Fitting a helical minibinder to a DUF6455 protein from Celeribacter

A surface that mixes greasy and charged groups poses a chemical problem: a binder has to cover the nonpolar parts without stripping water from polar groups that it cannot pair with. The site on this target, a DUF6455 domain-containing protein from Celeribacter, is such a surface, with helices and loops that set hydrophobic side chains close to acidic and basic ones.

The target sequence is: MMSQTAPFQLTYPRPGNACLMHGMAERLGADVERAAASGDISLQELSDMVSRCGDCTQHDACIIWLLDHQGPQVLPPEYCLNTQELHYVRAVQGQISAN

The starting design is a 90-residue minibinder: NMPDAEAYAPVIVYLKLIRVAALSGDDEMYDELVRKLEDFINENDLSPKVERTAREMLEKVKNRASADEILEMMMAAIMLGLQAAYRERQ

Predicted complex (target, then binder):
């Protein structure tokens, strides 16, 4: 009926896009899986973030950046098309994380 | 064999979804996603290195790795996938 088969594999246009999007999320401290589980984003929004990497023209620079910046980072590279969504996830989670 | 960078992407996606299921407390979805990861590994021609790595991760999620342990496996798979993608472009 209205079953949204949301938690199954989402469409990814290129295999490497998942590595780039999830790598950037990890560097920025944006726990997108926890955000999805809590309802702060949907699985569709998570899939859209991966697909947005397919629109990016800076894949080689992004790969190098991620390999060179393996610890926590405050800002993504200037070209990152997911900047606003990743900042949103981090901001929502920082409000919950009461250090 | 499937190129390594290509192979790591589904592993990362399944681990991500397994972690969502773990954080949501959805045991039925967790088990279904673990089976899908196992099917991917069994049904594709992965390089020996990728296959060994993916099967080690599969064993851990079958044994109910914590959400934090799954995150660590995702980070390792991401790093391995990025390294493979970089080597392909060299």
């Amino acid at each position: 009926m209205m079953s949204q088969t949301a938690p199954f594999q989402l469409t990814y246009p290129r295999p490497g896009n998942a590595c780039l999007m999830h790598g950037m999320a990890e560097r920025l401290g944006a726990d997108v899986e926890r955000a999805a589980a809590s309802g702060d984003i949907s699985l569709q929004e998570l899939s859209d973030m991966v697909s947005r990497c397919g629109d990016c023209t800076q894949h080689d620079a992004c790969i190098i950046w991620l390999l060179d910046h393996q610890g926590p980072q405050v800002l993504p590279p200037e070209y990152c098309l997911n900047t606003q969504e990743l900042h949103y996830v981090r901001a929502v989670q920082g409000q919950i994380s009461a250090n | 064999n499937m190129p390594d960078a290509e192979a790591y992407a589904p592993v990362i996606v399944y681990l991500k979804l397994i972690r969502v299921a773990a954080l949501s407390g959805d045991d039925e979805m967790y088990d279904e996603l673990v089976r899908k990861l196992e099917d991917f590994i069994n049904e594709n021609d992965l390089s020996p290195k990728v296959e060994r790595t993916a099967r080690e991760m599969l064993e851990k999620v079958k044994n109910r790795a914590s959400a934090d342990e799954i995150l660590e496996m995702m980070m390792a798979a991401i790093m391995l996938g990025l390294q493979a993608a970089y080597r392909e472009r060299q």

None of these variants has been tested at the bench, and all structures and effects on binding are computed predictions.

The starting binder meets the target through helices 1 and 4. On helix 1, Val13 and Leu17 lie against a loop near the target's N terminus, while Lys16, Arg19, Val20 and Leu23 gather around target Glu33. Helix 4 lays Leu82 and Tyr86 along the target helix bearing Ile63 and Leu67. Each trial mutates the best design so far, called the parent, and is compared with it. Mutations always refer to the binder.

Trial 1, Leu23→Pro/Tyr86→Ile, underperforms the parent in silico. In the parent, Leu23 rests against target Glu33, Arg34 and Ala37, and Tyr86 covers target Ile63, Ile64 and Leu67. The variant cannot be placed reliably on the target, so its contacts are unknown. Proline lacks the backbone NH used in helical hydrogen bonds and may disturb helix 1, but either mutation could be responsible.

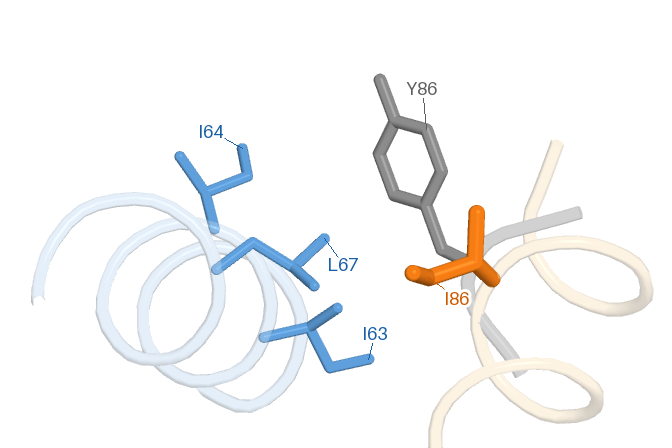
Tyr86→Ile beside target Ile63, Ile64 and Leu67, with the old side chain in gray, the new one in orange and target residues in blue. Dashes in these pictures mark polar contacts in a single prediction; the text goes by what most predictions agree on, which may be fewer bonds.

Trial 2, Ala9→Gly, ranks about level with the parent. On helix 1, alanine only grazes target Pro15 and Ala18, and glycine keeps a faint contact with the latter. Elsewhere, binder Leu82 loses target Cys19 and binder Tyr86 loses target Ile64, without evident cost. The methyl group appears to contribute little here, and the parent is kept.

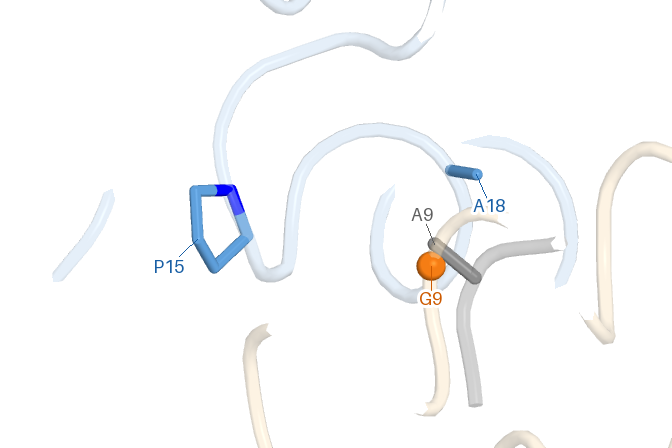
Ala9→Gly near target Pro15 and Ala18.

In trial 3, Glu6→Asp/Leu33→Arg leaves the ranking essentially unchanged. The parent's Glu6, on helix 1, leans on target Pro15, while its Leu33, on helix 2, has no consistent partner on the target. Shortening the first and charging the second seem tolerated, although the modelled complex is too uncertain to show why. Neither mutation is carried forward.

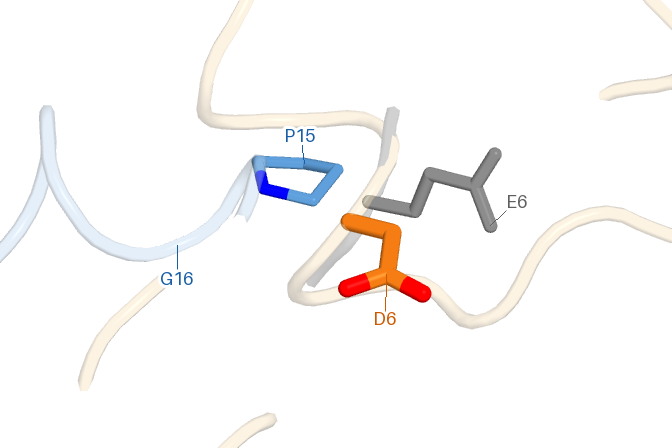
Glu6→Asp near target Pro15 and Gly16.

Trial 4 makes Met75→Tyr, and the design ranks worse. On helix 4, the methionine lies against target Glu26. A flexible, unbranched chain can adapt to its neighbor, whereas a rigid phenol ring may be harder to fit. That remains a guess, because the variant has no dependable predicted placement.

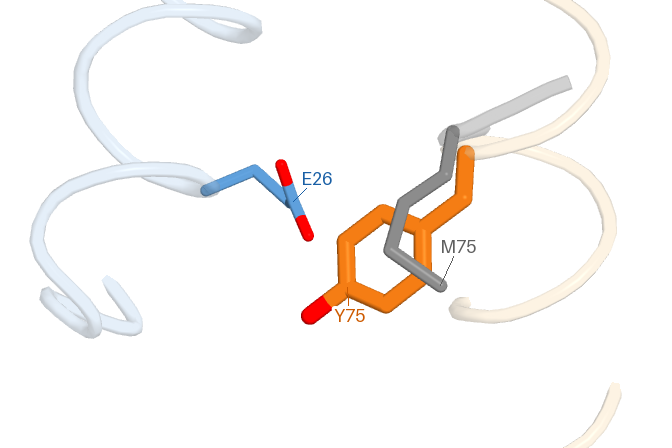
Met75→Tyr beside target Glu26.

Trial 5, Ile78→Val/Tyr86→Leu, performs much like the parent in silico. Both helix 4 side chains shrink. Ile78 contacts target His22 and Gly23, whereas valine meets target Cys19, and Leu86 only skims target Ile63 and Leu67, which tyrosine covers. The pair is not kept, but it suggests that an aromatic ring at position 86 is not essential.

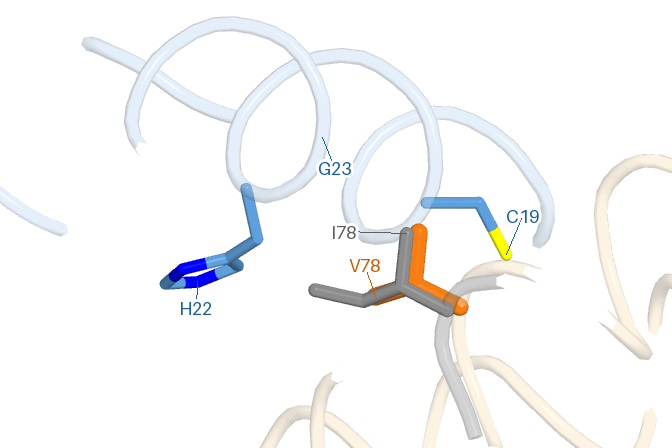
Ile78→Val among target Cys19, His22 and Gly23.

With Leu17→Phe/Met79→Gln, trial 6 outperforms the parent in silico. Leu17 touches only Phe8 in the target loop, while phenylalanine keeps that contact and reaches Leu43 and Leu46 on a target helix. On helix 4, Met79 rests on target Gln70, but glutamine merely brushes target Arg27, Leu67 and Gln70. Binder Lys16 also gains a hydrogen bond to target His22 and a salt bridge to target Glu33. A larger ring joining several nonpolar side chains is a plausible source of the gain, though the mutations are not tested apart. Both pass into the new parent.

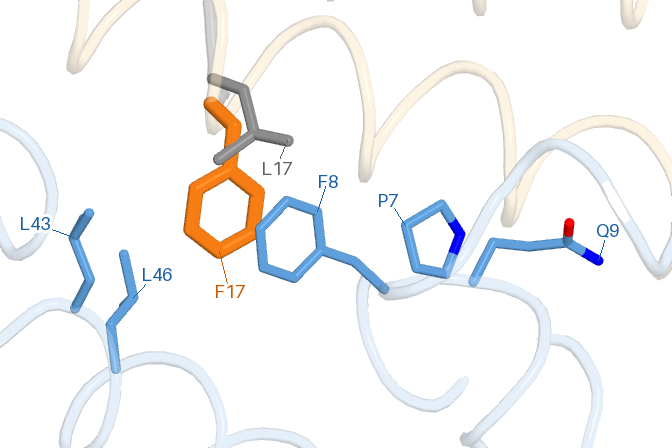
Leu17→Phe with target Phe8, Leu43 and Leu46.

Trial 7, Tyr14→Ile/Val20→Gln, ranks far worse. In the parent's helix 1, Tyr14 makes no consistent target contact, while Val20 fits against target Glu33 and Ala36. Glutamine would put a longer, polar side chain where a compact hydrocarbon sits, which could be costly. With no trustworthy model of this complex, however, a role for the lost tyrosine cannot be excluded.

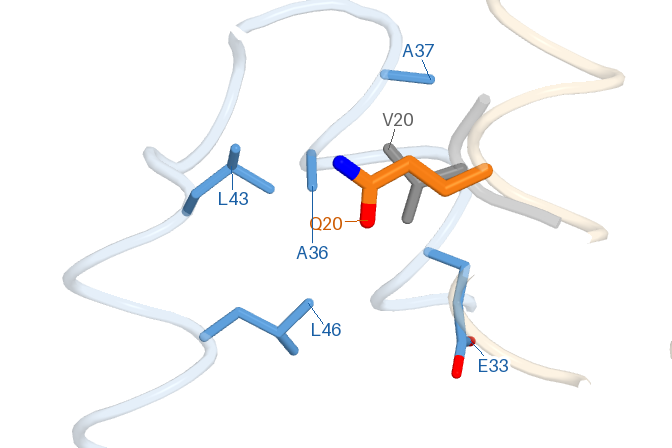
Val20→Gln facing target Glu33, Ala36 and Ala37.

Trial 8, Val13→Leu, outperforms the parent in silico by a wide margin. Valine contacts the target's loop residues Phe8 and Tyr12. Leucine instead meets target Pro13 in the loop and target Val50 on a helix. Its extra reach probably fills nonpolar space between the two, and leucine also suits a helical backbone better than β-branched valine does. As the only mutation, it earns the credit and joins the parent.

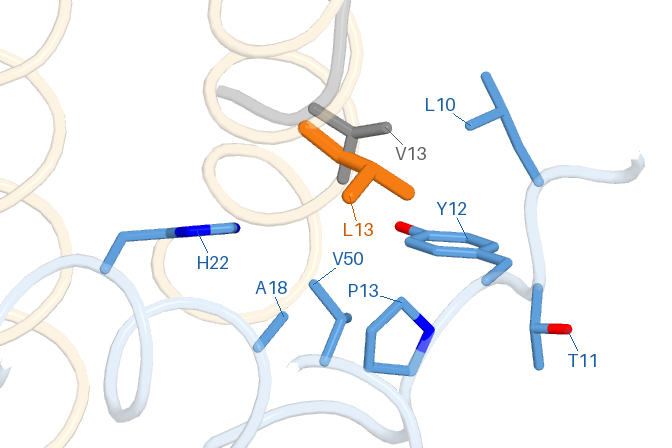
Val13→Leu among target Tyr12, Pro13 and Val50.

In trial 9, Lys16→Ser ranks better and is carried forward. Lysine hydrogen-bonds to target His22, forms a salt bridge with target Glu33 and touches target Leu46. Serine gives up the salt bridge and the leucine contact but hydrogen-bonds to both the histidine and the glutamate, and binder Val20 picks up target Ala37. A small hydroxyl may satisfy this polar pair without the cost of confining and partly dehydrating a long, charged chain. A salt bridge is not automatically the best use of a position.

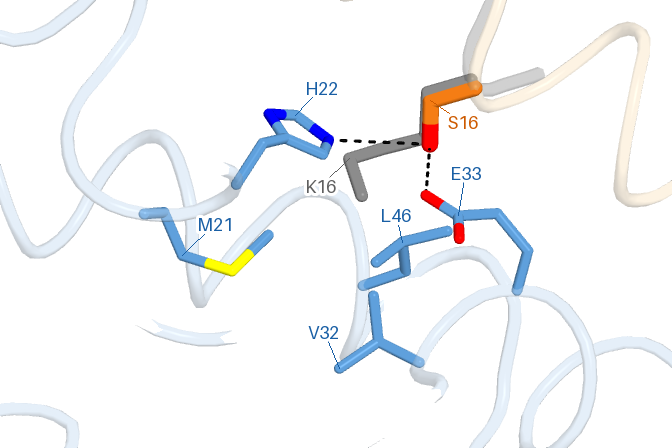
Lys16→Ser with target His22, Glu33 and Leu46.

Trial 10 combines Leu13→Phe/Met75→Arg and outperforms the parent in silico. Phenylalanine keeps leucine's contacts with target Pro13 and Val50 and adds target Thr11, Tyr12 and Ser47. Next door, binder Tyr14 trades target Leu10 for Thr11 and hydrogen-bonds to the backbone of target Tyr12, although binder Phe17 loses target Phe8. Arg75 makes only glancing contact with target Glu26, where methionine lies close, so the opposite charges offer no clear explanation. The contacts point toward a better fit along the loop, without proving it. Both mutations enter the parent.

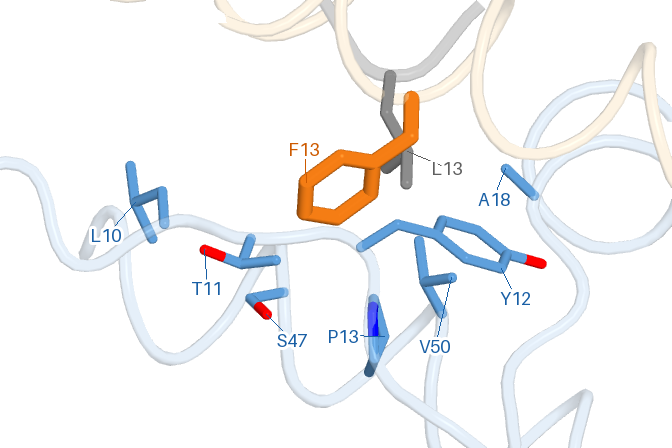
Leu13→Phe among target Thr11, Tyr12, Pro13, Ser47 and Val50.

For trial 11, Phe17→Ala/Gln83→Tyr, the ranking is worse. Phe17 spans target Leu10, Leu43, Leu46 and Ser47, whereas alanine touches only target Phe8. On helix 4, Tyr83 settles against target Leu67, which glutamine hardly reaches. Binder Arg75 also gains a salt bridge to target Glu26, and binder Gln79 a hydrogen bond to target Arg27. The likely reading is that these additions cannot repay the uncovering of a leucine patch.

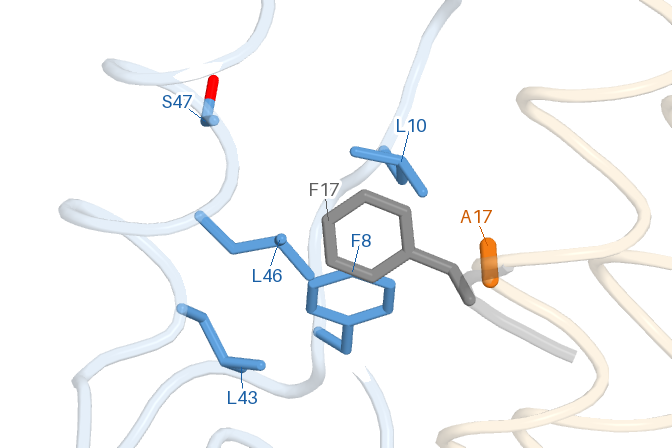
Phe17→Ala with target Phe8, Leu10, Leu43, Leu46 and Ser47.

Trial 12, Ala9→Ser, makes no appreciable difference to the ranking. Serine retains alanine's contact with target Tyr12 and adds hydrogen bonds to target Asn17 and the backbone of target Ala18 and Cys19. Such bonds replace ones that the same groups make with water, which may be why they bring no net gain. The parent keeps alanine.

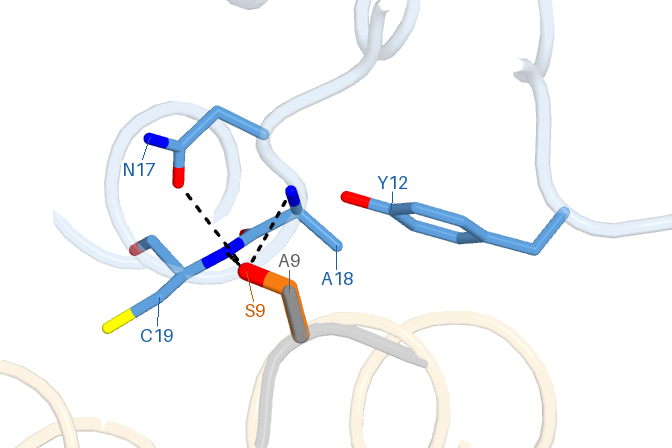
Ala9→Ser beside target Tyr12, Asn17, Ala18 and Cys19.

Asp26→Asn, in trial 13, ranks about the same as the parent. The position lies in a binder loop, and neither side chain holds a lasting contact with the target. Removing a charge that has no partner across the interface would be expected to matter little, and the mutation is not kept.

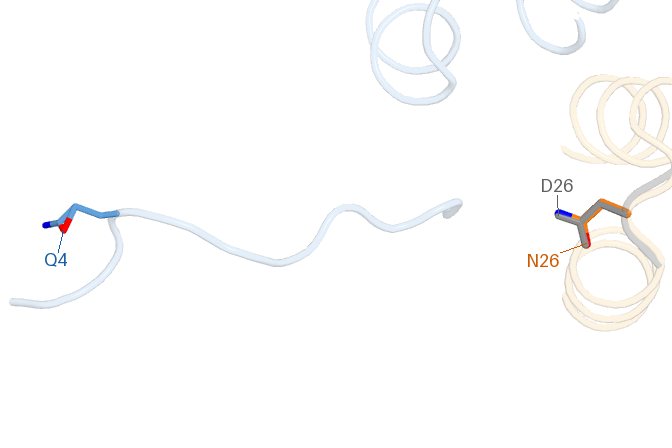
Asp26→Asn shown with target Gln4.

Trial 14, Arg19→Trp/Glu32→Asp, underperforms in silico. On helix 1, Arg19 forms salt bridges with target Asp31 and Glu33, despite the nearby positive charge of target Arg34. Tryptophan still lies against the glutamate but can replace neither bridge, and binder Leu23, Lys36 and Met74 each lose a contact. Binder position 32, on helix 2, has no regular target partner before or after. Lost charge pairing is therefore the more likely cause, though it is not isolated.

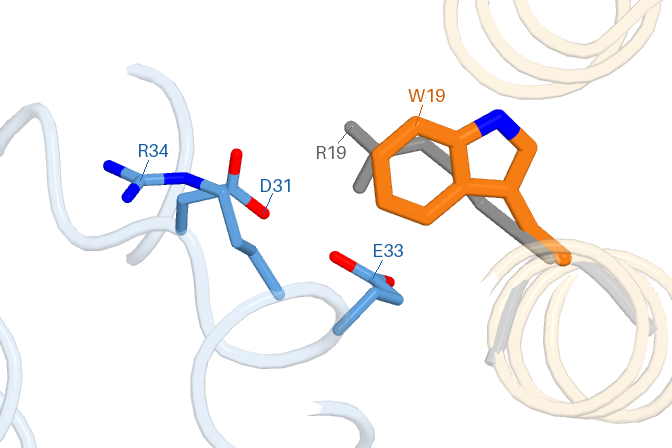
Arg19→Trp facing target Asp31, Glu33 and Arg34.

Trial 15 makes Phe13→Leu/Arg89→Glu and ranks worse than the parent. Leucine touches target Leu10, Tyr12 and Val50 but lacks the ring's contacts with target Thr11, Pro13 and Ser47, and binder Tyr14 loses its hydrogen bond to the loop backbone. On helix 4, Arg89 pairs with target Asp60 and rests on target Ile63, whereas glutamate puts a negative charge beside that aspartate. Looser packing and repulsion could both contribute.

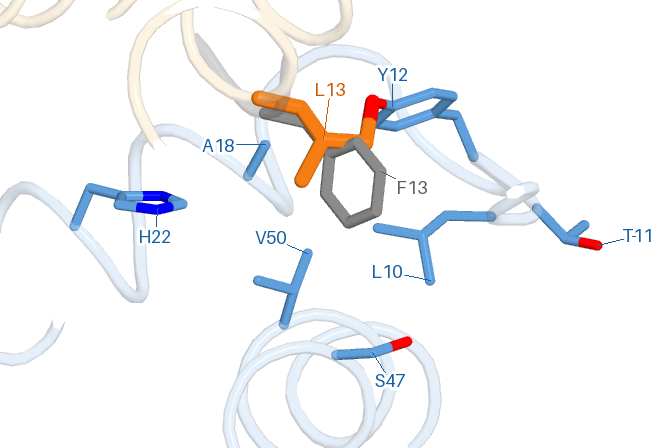
Phe13→Leu among target Leu10, Thr11, Tyr12, Ser47 and Val50.

In trial 16, Phe17→Asp underperforms the parent in silico. The ring's contacts with target Leu10, Leu43, Leu46 and Ser47 vanish, and aspartate finds no stable replacement. Binder Ala9, Phe13 and Tyr14 lose contacts too, and a new salt bridge from binder Arg75 to target Glu26 does not rescue the design. This single mutation supports the inference that position 17 needs nonpolar bulk, since leucines offer a carboxylate nothing in exchange for its water.

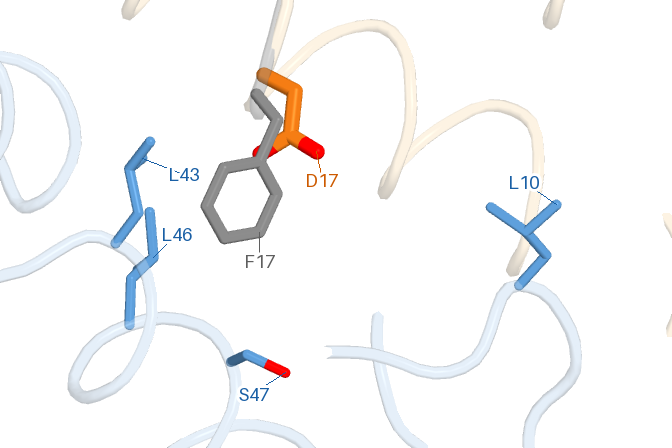
Phe17→Asp with target Leu10, Leu43, Leu46 and Ser47.

Trial 17, Val20→Asn/Leu23→Phe, ranks worse. Valine nestles against target Glu33, Ala36 and Ala37, and asparagine exchanges that packing for a hydrogen bond to the glutamate's backbone. Phe23 meets the same target residues as leucine: Glu33, Arg34 and Ala37. Suspicion thus falls mainly on the polar amide at position 20, although the larger ring could also shift helix 1, where Ile12, Phe13 and Tyr14 each lose a contact.

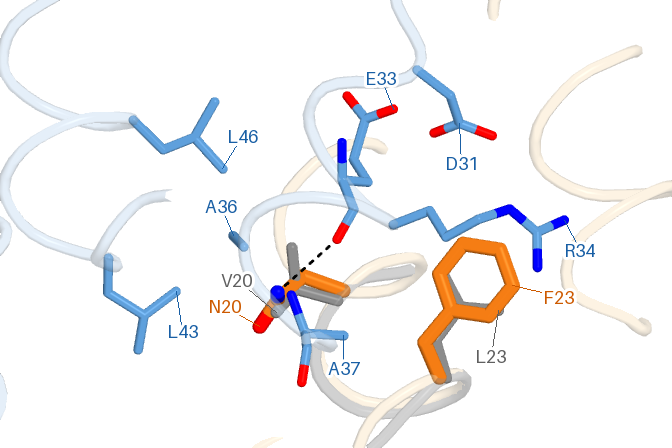
Val20→Asn/Leu23→Phe near target Glu33, Arg34, Ala36 and Ala37.

With Val20→Asn/Arg75→Asn, trial 18 underperforms in silico. Asn20 again replaces valine's packing with a hydrogen bond to the backbone of target Glu33, and binder Leu23 loses target Ala37. Position 75 only grazes target Glu26 with either side chain. Every variant with an amide at position 20 ranks below its parent, which suggests a preference for a compact hydrophobic residue, even though each carries a second mutation.

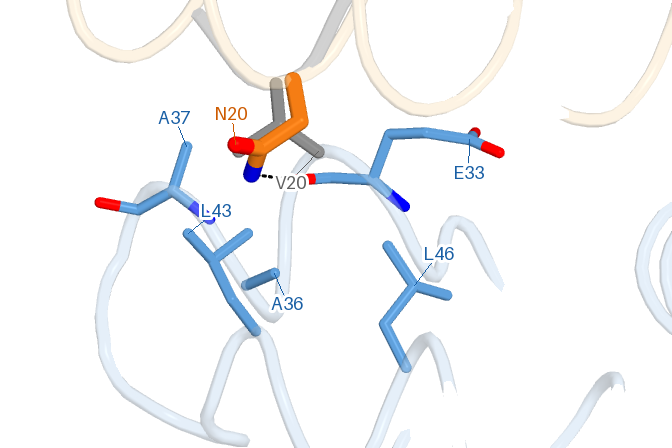
Val20→Asn facing target Glu33, Ala36 and Ala37.

The best design overall is the one from trial 10, which ranks far better than the start and has a confidently predicted interface. Relative to the start, it carries Val13→Phe/Lys16→Ser/Leu17→Phe/Met75→Arg/Met79→Gln.

Its sequence is: NMPDAEAYAPVIFYLSFIRVAALSGDDEMYDELVRKLEDFINENDLSPKVERTAREMLEKVKNRASADEILEMMRAAIQLGLQAAYRERQ

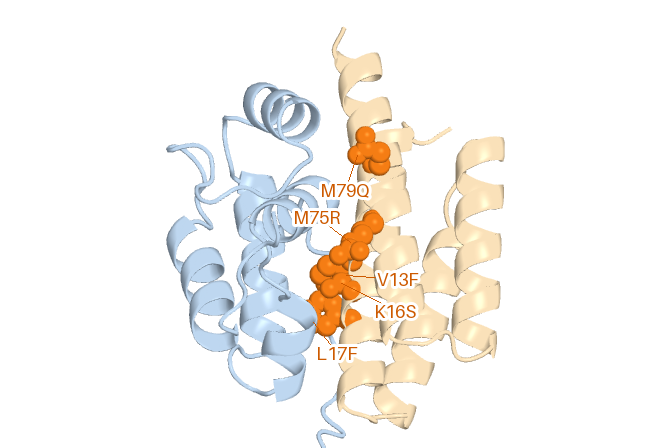
The whole final complex, with the target in pale blue, the binder in pale orange and the side chains that differ from the start as orange spheres.

For this target, the predictions favor a binder whose helix 1 presents large hydrophobic side chains at positions 13 and 17, between the target's N-terminal loop and its helix bearing Leu43, Leu46 and Val50. Leucine ranks far above valine at position 13, and the best design has phenylalanine at both positions, each introduced alongside another mutation. At position 16, a small hydrogen-bonding serine is preferred to lysine beside target His22 and Glu33. Paired mutations suggest keeping compact, nonpolar Val20 against the target's alanines, Arg19 opposite target Asp31 and Glu33, and Arg89 opposite target Asp60.

Binder Ile78, Leu82 and Tyr86 complete the modelled interface on helix 4, where smaller hydrophobic residues at 78 and 86 are tolerated as a valine and leucine pair. The predictions disfavor aspartate at position 17 and tyrosine at 75 and, less certainly, alanine at 17, amides at 20, tryptophan at 19, proline at 23 and glutamate at 89. Added hydrogen bonds or salt bridges are not predicted to make up for lost nonpolar packing on helix 1.